# An antibody Fv against a thioredoxin-like fold protein

The binder covers a surface made of a charged loop, a neighbouring helix and a short stretch of strand. The target is a bacterial thioredoxin-like fold domain-containing protein. Every structure and binding verdict here comes from computation rather than experiment.

Target: MHITFVKKILANGEPCQKCADVEKQLVKSGNMGRISETLIADERDPDSAGMVLAKELEVQRAPFFVVDHENGEEKVYTVYFKFAKEVLGKESSSVDKGKETLNDNPDLDFI

Starting Fv: VH: EVQLQQSGPVLVKPGASVKISCKASGYDFLDSAMHWVRQSNGKSLEWIGRIYPNLGLKSYKHNFKDKASLTVDKSSSTAYMELHSLTSEDSAVYYCARGSFGYWGQGTTLTVSS VL: QAVVTQESALTTSPGETVTLTCRSSTGAVTTGHFANWVQEKPDHLFTGLIAGTSYRVPGVPARFSGSLIGDKAALTITGAQTEDEAIYFCALYYNGLWVFGGGTKLTVL

Predicted structure:
């Protein structure tokens, strides 16, 4: 399983805050090591690797994850909570059976 | 410090092929596209194409699609351009440039002479 | 296909402000053309100045700025210096392809 994490740099050269928050959560949960590679979608450069991948996959939001499974299936996640639940699995014992709530992070950054 | 070190000048006969190298250092080779550009007759620049080292994706200007072939060697952080079926019109200085054209190689002079 | 046009030559003096322009044959230049500016100094020394219309490449002096002016991309040198004598190329992005202009020879006297 190969996991690509795509982060955005804004047209003014500043990092995307939502991308920074998601990366911080990956580090805090001990899951950053599960990321196979990180690509930058730099709005100043249409040829940045993340911008090209986003255009090819028709992804309009950042951050996003691309998960390539060994059977050849590829899945794109634009919602961190869904990626964490489906790919990372339950990392915290505080996740209860009857109430899997959305992460508090808003998922509204557009590319 | 970002550096792009190109292979040395080449003199070949018409009809030959040549492979020009561009060794990158001082940045993560997989994070940026590598462009190829040529300068003919002293002044004009032509964009030939680009390759994404990480994704392996390639794009060429239409008139170079059958002339140039772009590849990379990830382990050595080296980009390559192979030029085919050379004619005297292909004589030029060829450059690699890192994405957004911020950093350029020193150039490789190609002379095609009978 | 698209033709990118620049002034062939401009002359300025040290301390003056000079603006180089970059025009597209397809219409107005927009941020979607991601205008890039590159400097060529003697012996084929190429360095990038501006990317994405207005982003200054790290290490480039603050006197260089990029913008859109009217229907063209522009490189402005505020307080030109003698070492700014060079050839300046712009490049515009067209749906996956780059096109360079013919270059502007800037003379600083």
């Amino acid at each position: 399983m190969h996991i690509t994490f795509v982060k955005k740099i804004l047209a003014n050269g500043e990092p995307c805050q939502k991308c920074a928050d998601v990366e911080k959560q990956l580090v805090k949960s001990g899951n950053m090591g599960r990321i196979s590679e990180t690509l930058i979608a730099d709005e100043r450069d249409p040829d940045s690797a993340g911008m090209v991948l986003a255009k090819e996959l028709e992804v309009q939001r950042a951050p996003f994850f691309v998960v390539d499974h060994e059977n050849g299936e590829e899945k794109v996640y634009t919602v961190y909570f869904k990626f964490a639940k489906e790919v990372l699995g339950k990392e915290s014992s505080s996740v209860d059976k009857g109430k899997e709530t959305l992460n508090d992070n808003p998922d509204l950054d557009f590319i | 410090e970002v550096q792009l070190q190109q292979s040395g000048p080449v003199l070949v006969k018409p009809g030959a092929s040549v492979k020009i190298s561009c060794k990158a250092s001082g940045y993560d080779f997989l994070d940026s596209a590598m462009h190829w550009v040529r300068q003919s007759n002293g002044k004009s620049l032509e964009w030939i194409g680009r390759i994404y080292p990480n994704l392996g994706l390639k794009s060429y200007k239409h008139n170079f699609k059958d002339k140039a072939s772009l590849t990379v060697d990830k382990s050595s952080s080296t980009a390559y351009m192979e030029l085919h079926s050379l004619t005297s019109e292909d004589s030029a200085v060829y450059y690699c440039a890192r994405g957004s054209f911020g950093y350029w190689g020193q150039g490789t002079t190609l002379t095609v002479s009978s | 296909q698209a033709v990118v046009t620049q002034e062939s030559a401009l002359t300025t003096s040290p301390g003056e402000t000079v603006t180089l322009t970059c025009r597209s044959s397809t219409g107005a230049v927009t941020t979607g053309h991601f205008a890039n500016w590159v400097q060529e100094k003697p012996d084929h020394l190429f360095t990038g100045l501006i990317a994405g219309t207005s982003y200054r490449v790290p290490g480039v002096p603050a006197r260089f700025s990029g913008s859109l002016i009217g229907d063209k991309a522009a490189l402005t040198i505020t307080g030109a210096q003698t070492e700014d004598e060079a050839i300046y190329f712009c490049a515009l992005y067209y749906n996956g392809l780059w096109v360079f202009g013919g270059g502007t020879k800037l003379t600083v006297l």

Residues are numbered sequentially along each chain, not by an antibody scheme. Each trial is compared with the baseline, the best design so far.

## Trial 1

Heavy Gly99, in CDR-H3, grazes target Asp45. Is this binder improved by G99N?

Prediction: It appears not; little changes. Asparagine also only grazes Asp45, and the starting design remains the baseline.

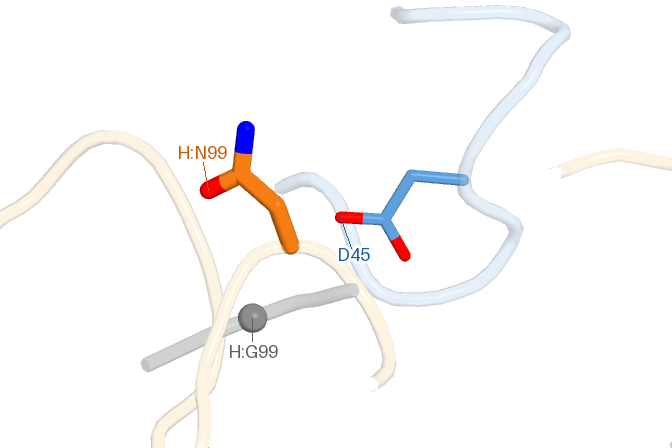
Heavy G99N near target Asp45, with the old side chain gray, the new one orange and target residues blue. Dashes in these pictures mark polar contacts in a single prediction; some don't hold up in repeat predictions, and the text doesn't count them.

## Trial 2

Heavy Asn54, in CDR-H2, hydrogen-bonds to target Glu37 on the strand. Is the N54R variant worth pursuing for binding?

Prediction: Not for binding, which looks unchanged. Arginine forms a salt bridge with Glu37 and packs against it and target Leu39, while heavy Ala33 meets target Asp47. The cost of shedding water may offset the charge pairing.

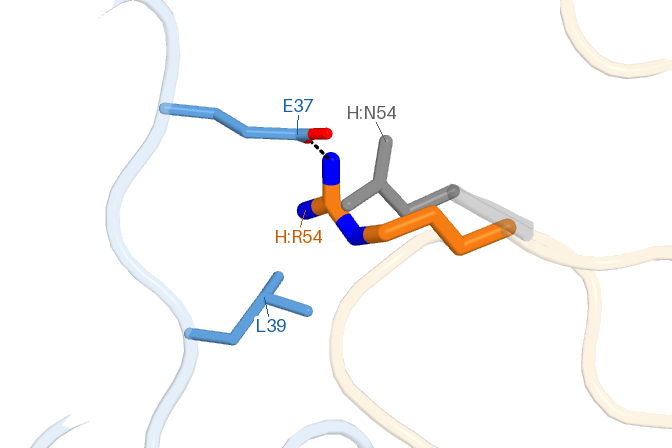
Heavy N54R with target Glu37 and Leu39.

## Trial 3

Heavy Leu55, in CDR-H2, lightly brushes target Leu39, Ala49, Val52 and Leu53. How does L55K affect affinity?

Prediction: There is no discernible effect. Lysine trades those faint hydrophobic contacts for an equally faint one with target Glu37.

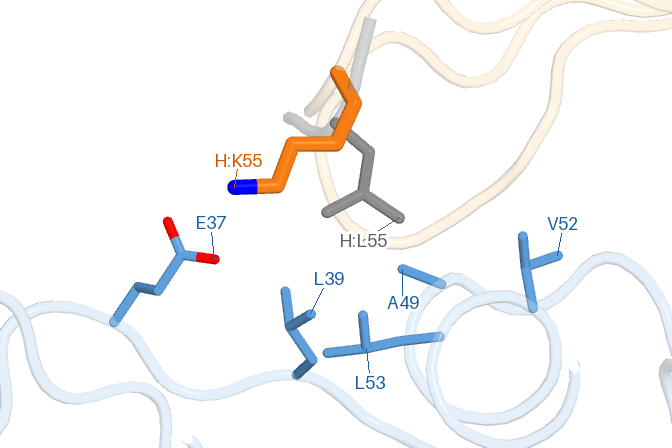
Heavy L55K with target Glu37, Leu39, Ala49, Val52 and Leu53.

## Trial 4

Light Tyr93, in CDR-L3, packs against Pro46 in the target loop. How does Y93N fare against the baseline?

Prediction: It fares worse, and its pose is uncertain. Aromatic rings stack well on proline, and a small amide probably cannot substitute.

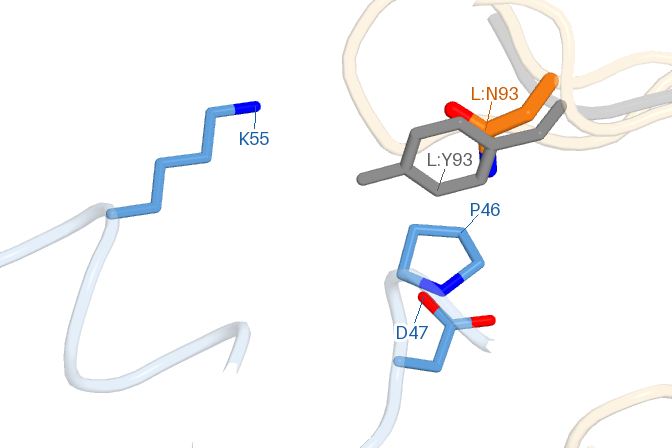
Light Y93N with target Pro46, Asp47 and Lys55.

## Trial 5

Heavy Leu57, in CDR-H2, skims target Val52 and Glu56, while light Tyr93 rests on Pro46. Is the binder improved by heavy L57V with light Y93H?

Prediction: It appears not; binding worsens, with no reliable pose. Histidine may cover the proline less well, but the two swaps' effects cannot be separated.

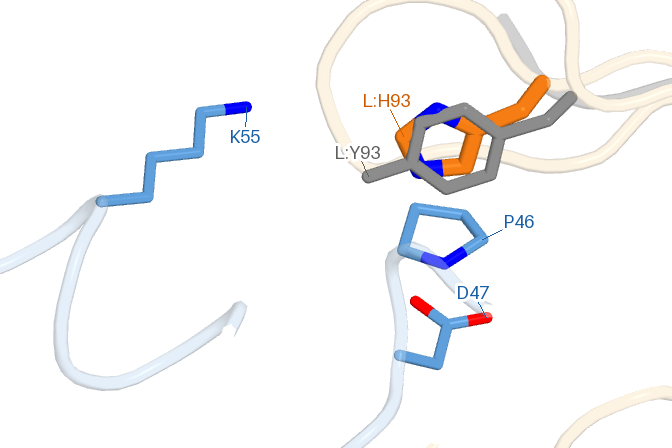
Light Y93H with target Pro46, Asp47 and Lys55.

## Trial 6

Heavy Asn54 bonds to target Glu37, and light Gly52, in CDR-L2, just reaches target Arg44. Is heavy N54R with light G52W worth pursuing?

Prediction: No, it binds worse and cannot be placed with confidence. N54R alone is neutral, so suspicion falls on tryptophan, which may not fit in glycine's space.

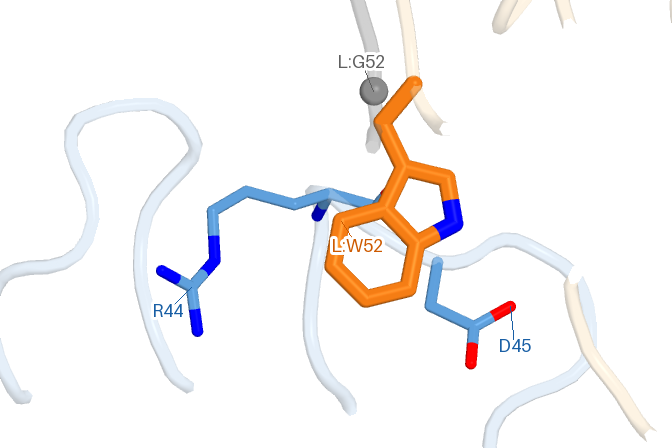
Light G52W with target Arg44 and Asp45.

## Trial 7

Heavy Tyr52, in CDR-H2, hydrogen-bonds to the side chain and backbone of target Asp47 and packs against it and target Val52. What does Y52I do to affinity?

Prediction: Affinity increases greatly, and Y52I enters the baseline. Isoleucine packs against target Asp47, Ala49 and Val52. Tyrosine's hydrogen bonds disappear, as does one from heavy His35 to Asp47, so a compact hydrophobic fit against the helix seems to matter more.

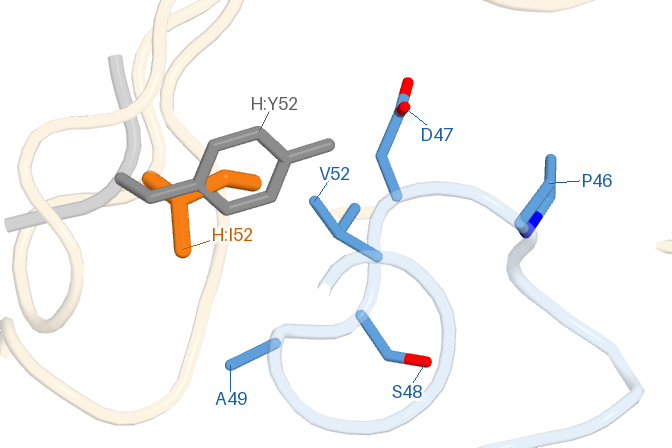
Heavy Y52I with target Asp47, Ala49 and Val52.

## Trial 8

Light Phe34, in CDR-L1, lies against target Arg44 and Pro46. How does F34L compare with the baseline?

Prediction: It fares far worse. Leucine keeps Pro46 but loses Arg44, suggesting that a broad, flat ring is needed to span both.

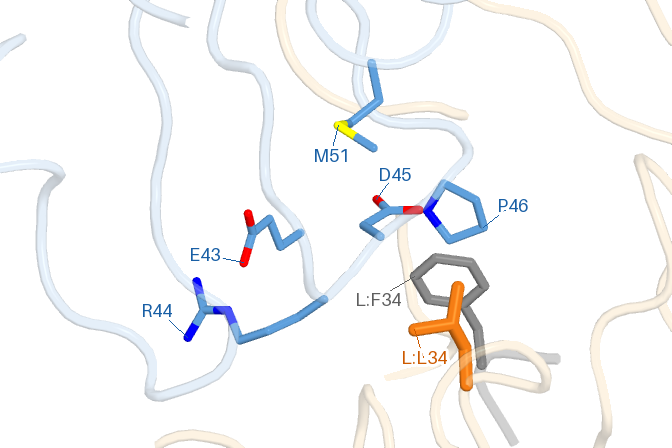
Light F34L with target Arg44 and Pro46.

## Trial 9

Light Tyr55, in CDR-L2, packs against and hydrogen-bonds to target Arg44. Does Y55R improve the binder?

Prediction: It appears so, and Y55R joins the baseline. The new arginine sits near Arg44, a like charge, so the local contacts do not explain the gain. Changes elsewhere may contribute: heavy Arg50 now packs on target Val52, and heavy His35 trades packing on target Asp47 for a hydrogen bond.

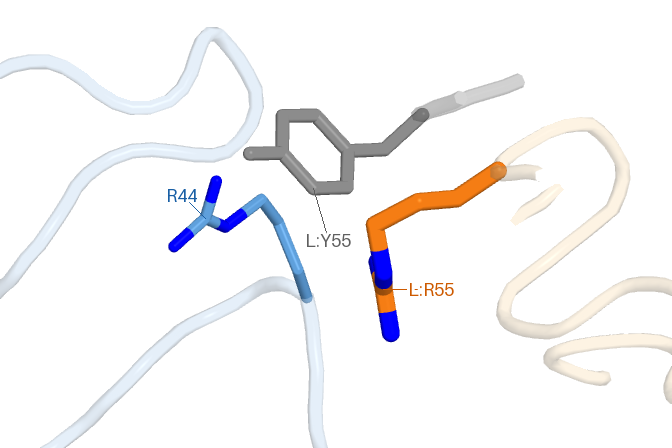
Light Y55R with target Arg44.

## Trial 10

Light Phe34 spans target Arg44 and Pro46. Is F34Y worth pursuing?

Prediction: Not for binding, which stays level. Tyrosine keeps both contacts and adds a hydrogen bond to the backbone of target Glu43. The ring seems to be what counts.

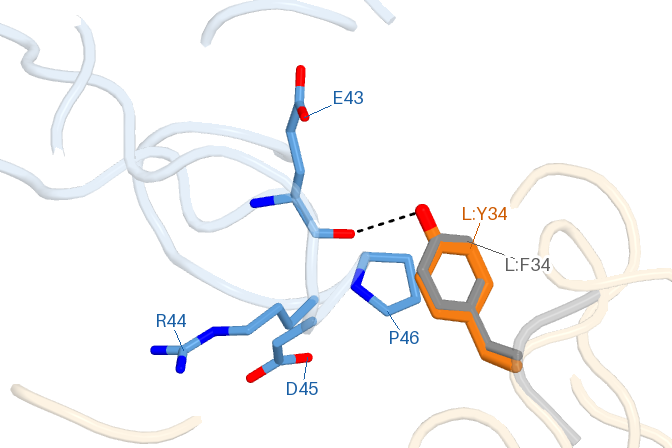
Light F34Y with target Glu43, Arg44 and Pro46.

## Trial 11

Heavy Asp28, in CDR-H1, has no consistent contact with the target. What effect does D28N have on affinity?

Prediction: None is discernible. Asparagine makes no lasting contact either, so this charge seems unimportant.

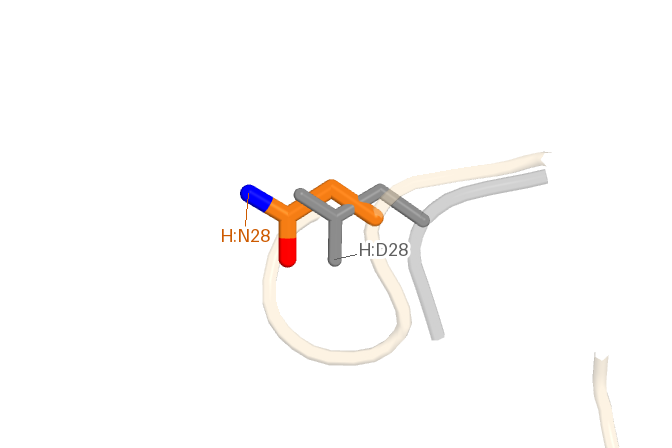
Heavy D28N, with no target residue close enough to draw.

## Trial 12

Light His33, in CDR-L1, does not reliably touch the target. How does H33N fare?

Prediction: It fares about equally. Asparagine likewise stays off the target, although neighbouring light Phe34 is in the interface.

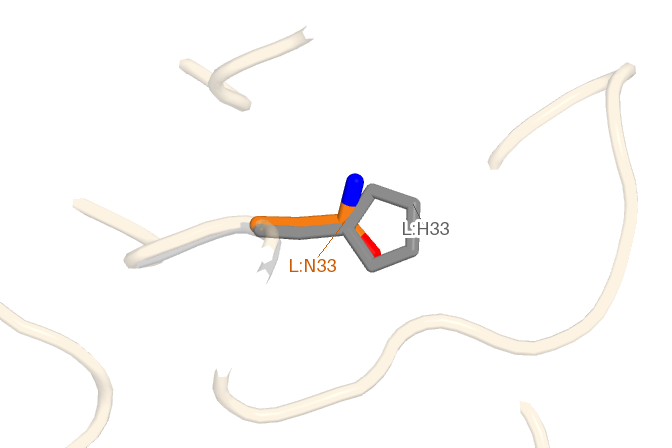
Light H33N, with no target residue near enough to show.

## Trial 13

Heavy Arg50, in CDR-H2, forms a salt bridge with target Asp47 and packs against it and target Val52. Is the binder improved by R50K?

Prediction: It appears not; binding worsens. Lysine keeps the salt bridge but loses Val52, so arginine's reach and flat tip probably matter alongside its charge.

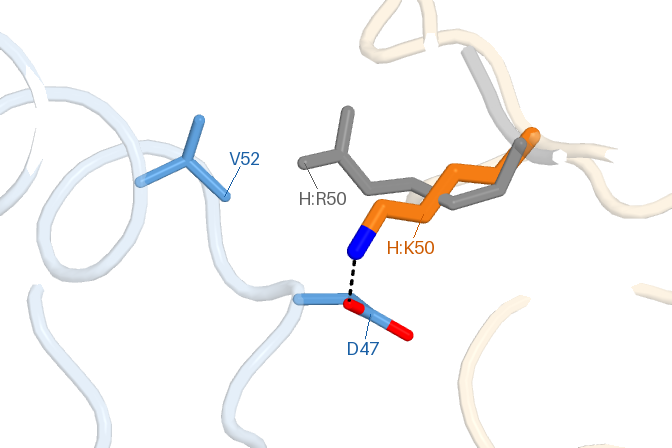
Heavy R50K with target Asp47 and Val52.

## Trial 14

Light Tyr93 sits against target Pro46. Is Y93T worth pursuing?

Prediction: No, it binds far worse. Threonine scarcely reaches the proline, and renewed packing of heavy His35 on target Asp47 does not compensate. As with asparagine, losing the large ring is the likely cause.

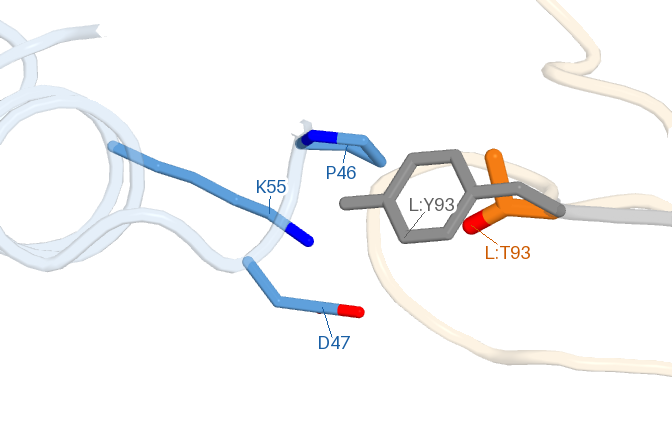
Light Y93T with target Pro46, Asp47 and Lys55.

## Trial 15

In the current baseline, heavy Asn54 only brushes target Glu37, Leu39 and Ala49, while heavy Leu55 packs on Leu39 and Ala49. How do N54Q and L55I together affect affinity?

Prediction: Affinity increases, and both swaps are kept. Glutamine hydrogen-bonds to the backbone of target Thr38 and packs on Leu39. Isoleucine holds Leu39 and Ala49 and adds target Leu53. The pair plausibly fits better where strand meets helix, though neither swap can be credited alone.

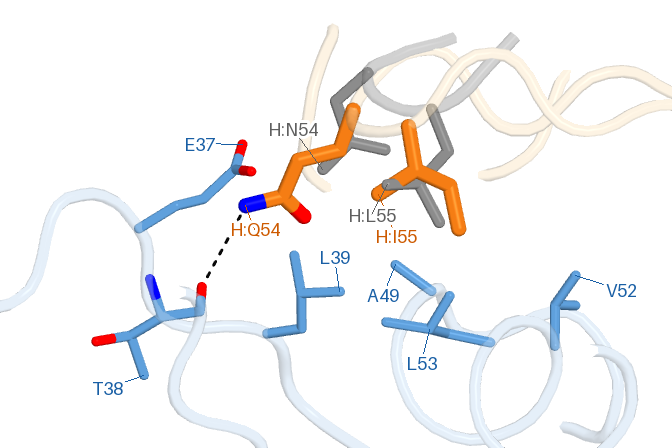
Heavy N54Q and L55I with target Thr38, Leu39, Ala49 and Leu53.

## Trial 16

Heavy Leu57 now packs against target Val52, Leu53 and Glu56, and heavy Ser100, in CDR-H3, grazes target Asp45. How does L57D with S100F fare?

Prediction: It fares far worse. Phenylalanine packs on Asp45, but the new aspartate loses Leu53 and sits near the negative Glu56. Heavy Arg50 also loses target Val52. Repulsion and lost packing are plausible causes, though neither swap is tested alone.

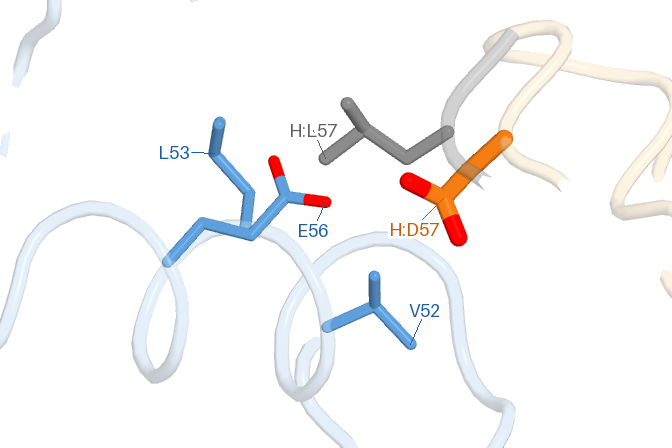
Heavy L57D with target Val52, Leu53 and Glu56.

## Trial 17

Heavy Ala33, in CDR-H1, lightly touches target Asp47, while heavy Arg50 pairs with that aspartate and packs on target Val52. Is the binder improved by A33D with R50K?

Prediction: It appears not; binding worsens sharply, and no dependable pose emerges. R50K alone harms an earlier baseline, and a negative charge beside Asp47 may add to the damage.

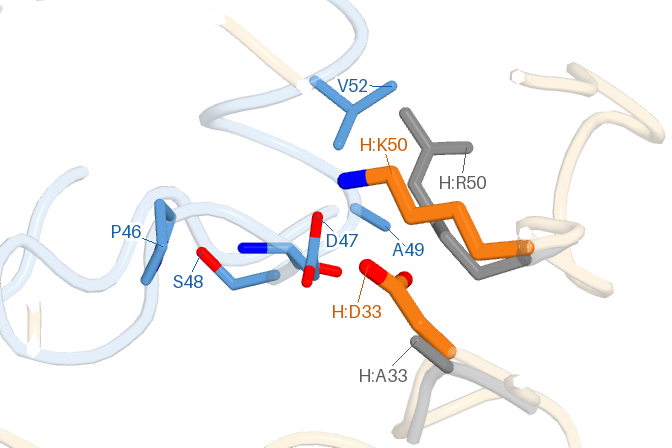
Heavy A33D and R50K laid onto the earlier design's pose, with target Asp47 and Val52.

## Trial 18

Heavy Ile52 packs against target Asp47, Ala49 and Val52. Is I52V worth pursuing?

Prediction: Not for binding; it is about the same, so isoleucine stays. Valine loses Asp47 but keeps the two hydrophobic contacts. Heavy Gln54 gains target Ala49 and heavy Ile55 gains target Val52, perhaps making up the difference.

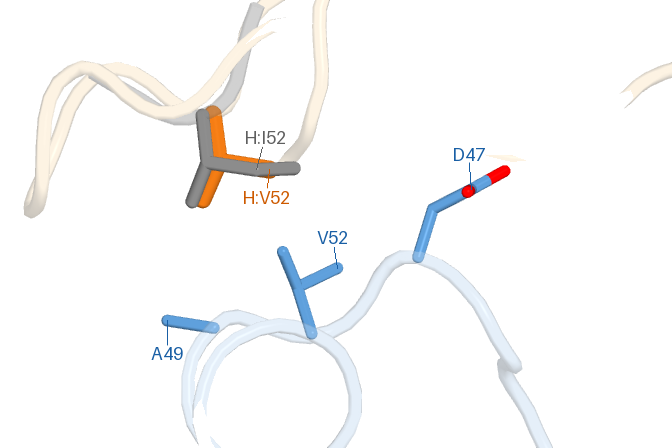
Heavy I52V with target Asp47, Ala49 and Val52.

## The resulting design

The best design carries heavy Y52I, N54Q and L55I and light Y55R. It is predicted to bind far better than the start, with a confidently modelled interface.

Final Fv: VH: EVQLQQSGPVLVKPGASVKISCKASGYDFLDSAMHWVRQSNGKSLEWIGRIIPQIGLKSYKHNFKDKASLTVDKSSSTAYMELHSLTSEDSAVYYCARGSFGYWGQGTTLTVSS VL: QAVVTQESALTTSPGETVTLTCRSSTGAVTTGHFANWVQEKPDHLFTGLIAGTSRRVPGVPARFSGSLIGDKAALTITGAQTEDEAIYFCALYYNGLWVFGGGTKLTVL

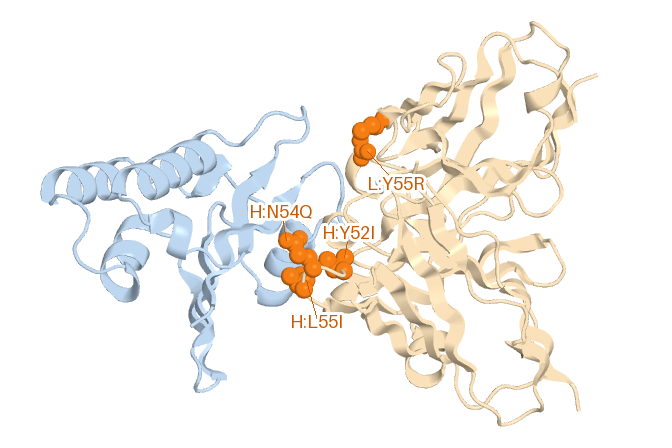
The whole final complex, with the target pale blue, the binder pale orange and side chains that differ from the start as orange spheres.

## What this target wants

On the target loop, the predictions favor aromatic rings: phenylalanine or tyrosine at light 34 across Arg44 and Pro46, and tyrosine at light 93 on Pro46. Target Asp47 is held by heavy Arg50, which does better than lysine, and by a hydrogen bond from light Trp98. Arginine is favored over tyrosine at light 55 and reaches the backbone of target Arg44 in the final model, though its advantage remains unexplained.

On the helix and strand, they favor aliphatic side chains against target Leu39, Ala49, Val52 and Leu53: isoleucine or valine at heavy 52, leucine at heavy 57, and isoleucine at heavy 55 paired with glutamine at heavy 54. Light Asn95 adds hydrogen bonds to target Lys55.

They disfavor replacing the rings at light 34 and 93 with smaller side chains. Less certainly, since these swaps come in pairs, they argue against bulk at light 52 and acidic residues near target Asp47 or Glu56. An extra salt bridge or hydrogen bond does not by itself ensure a predicted gain.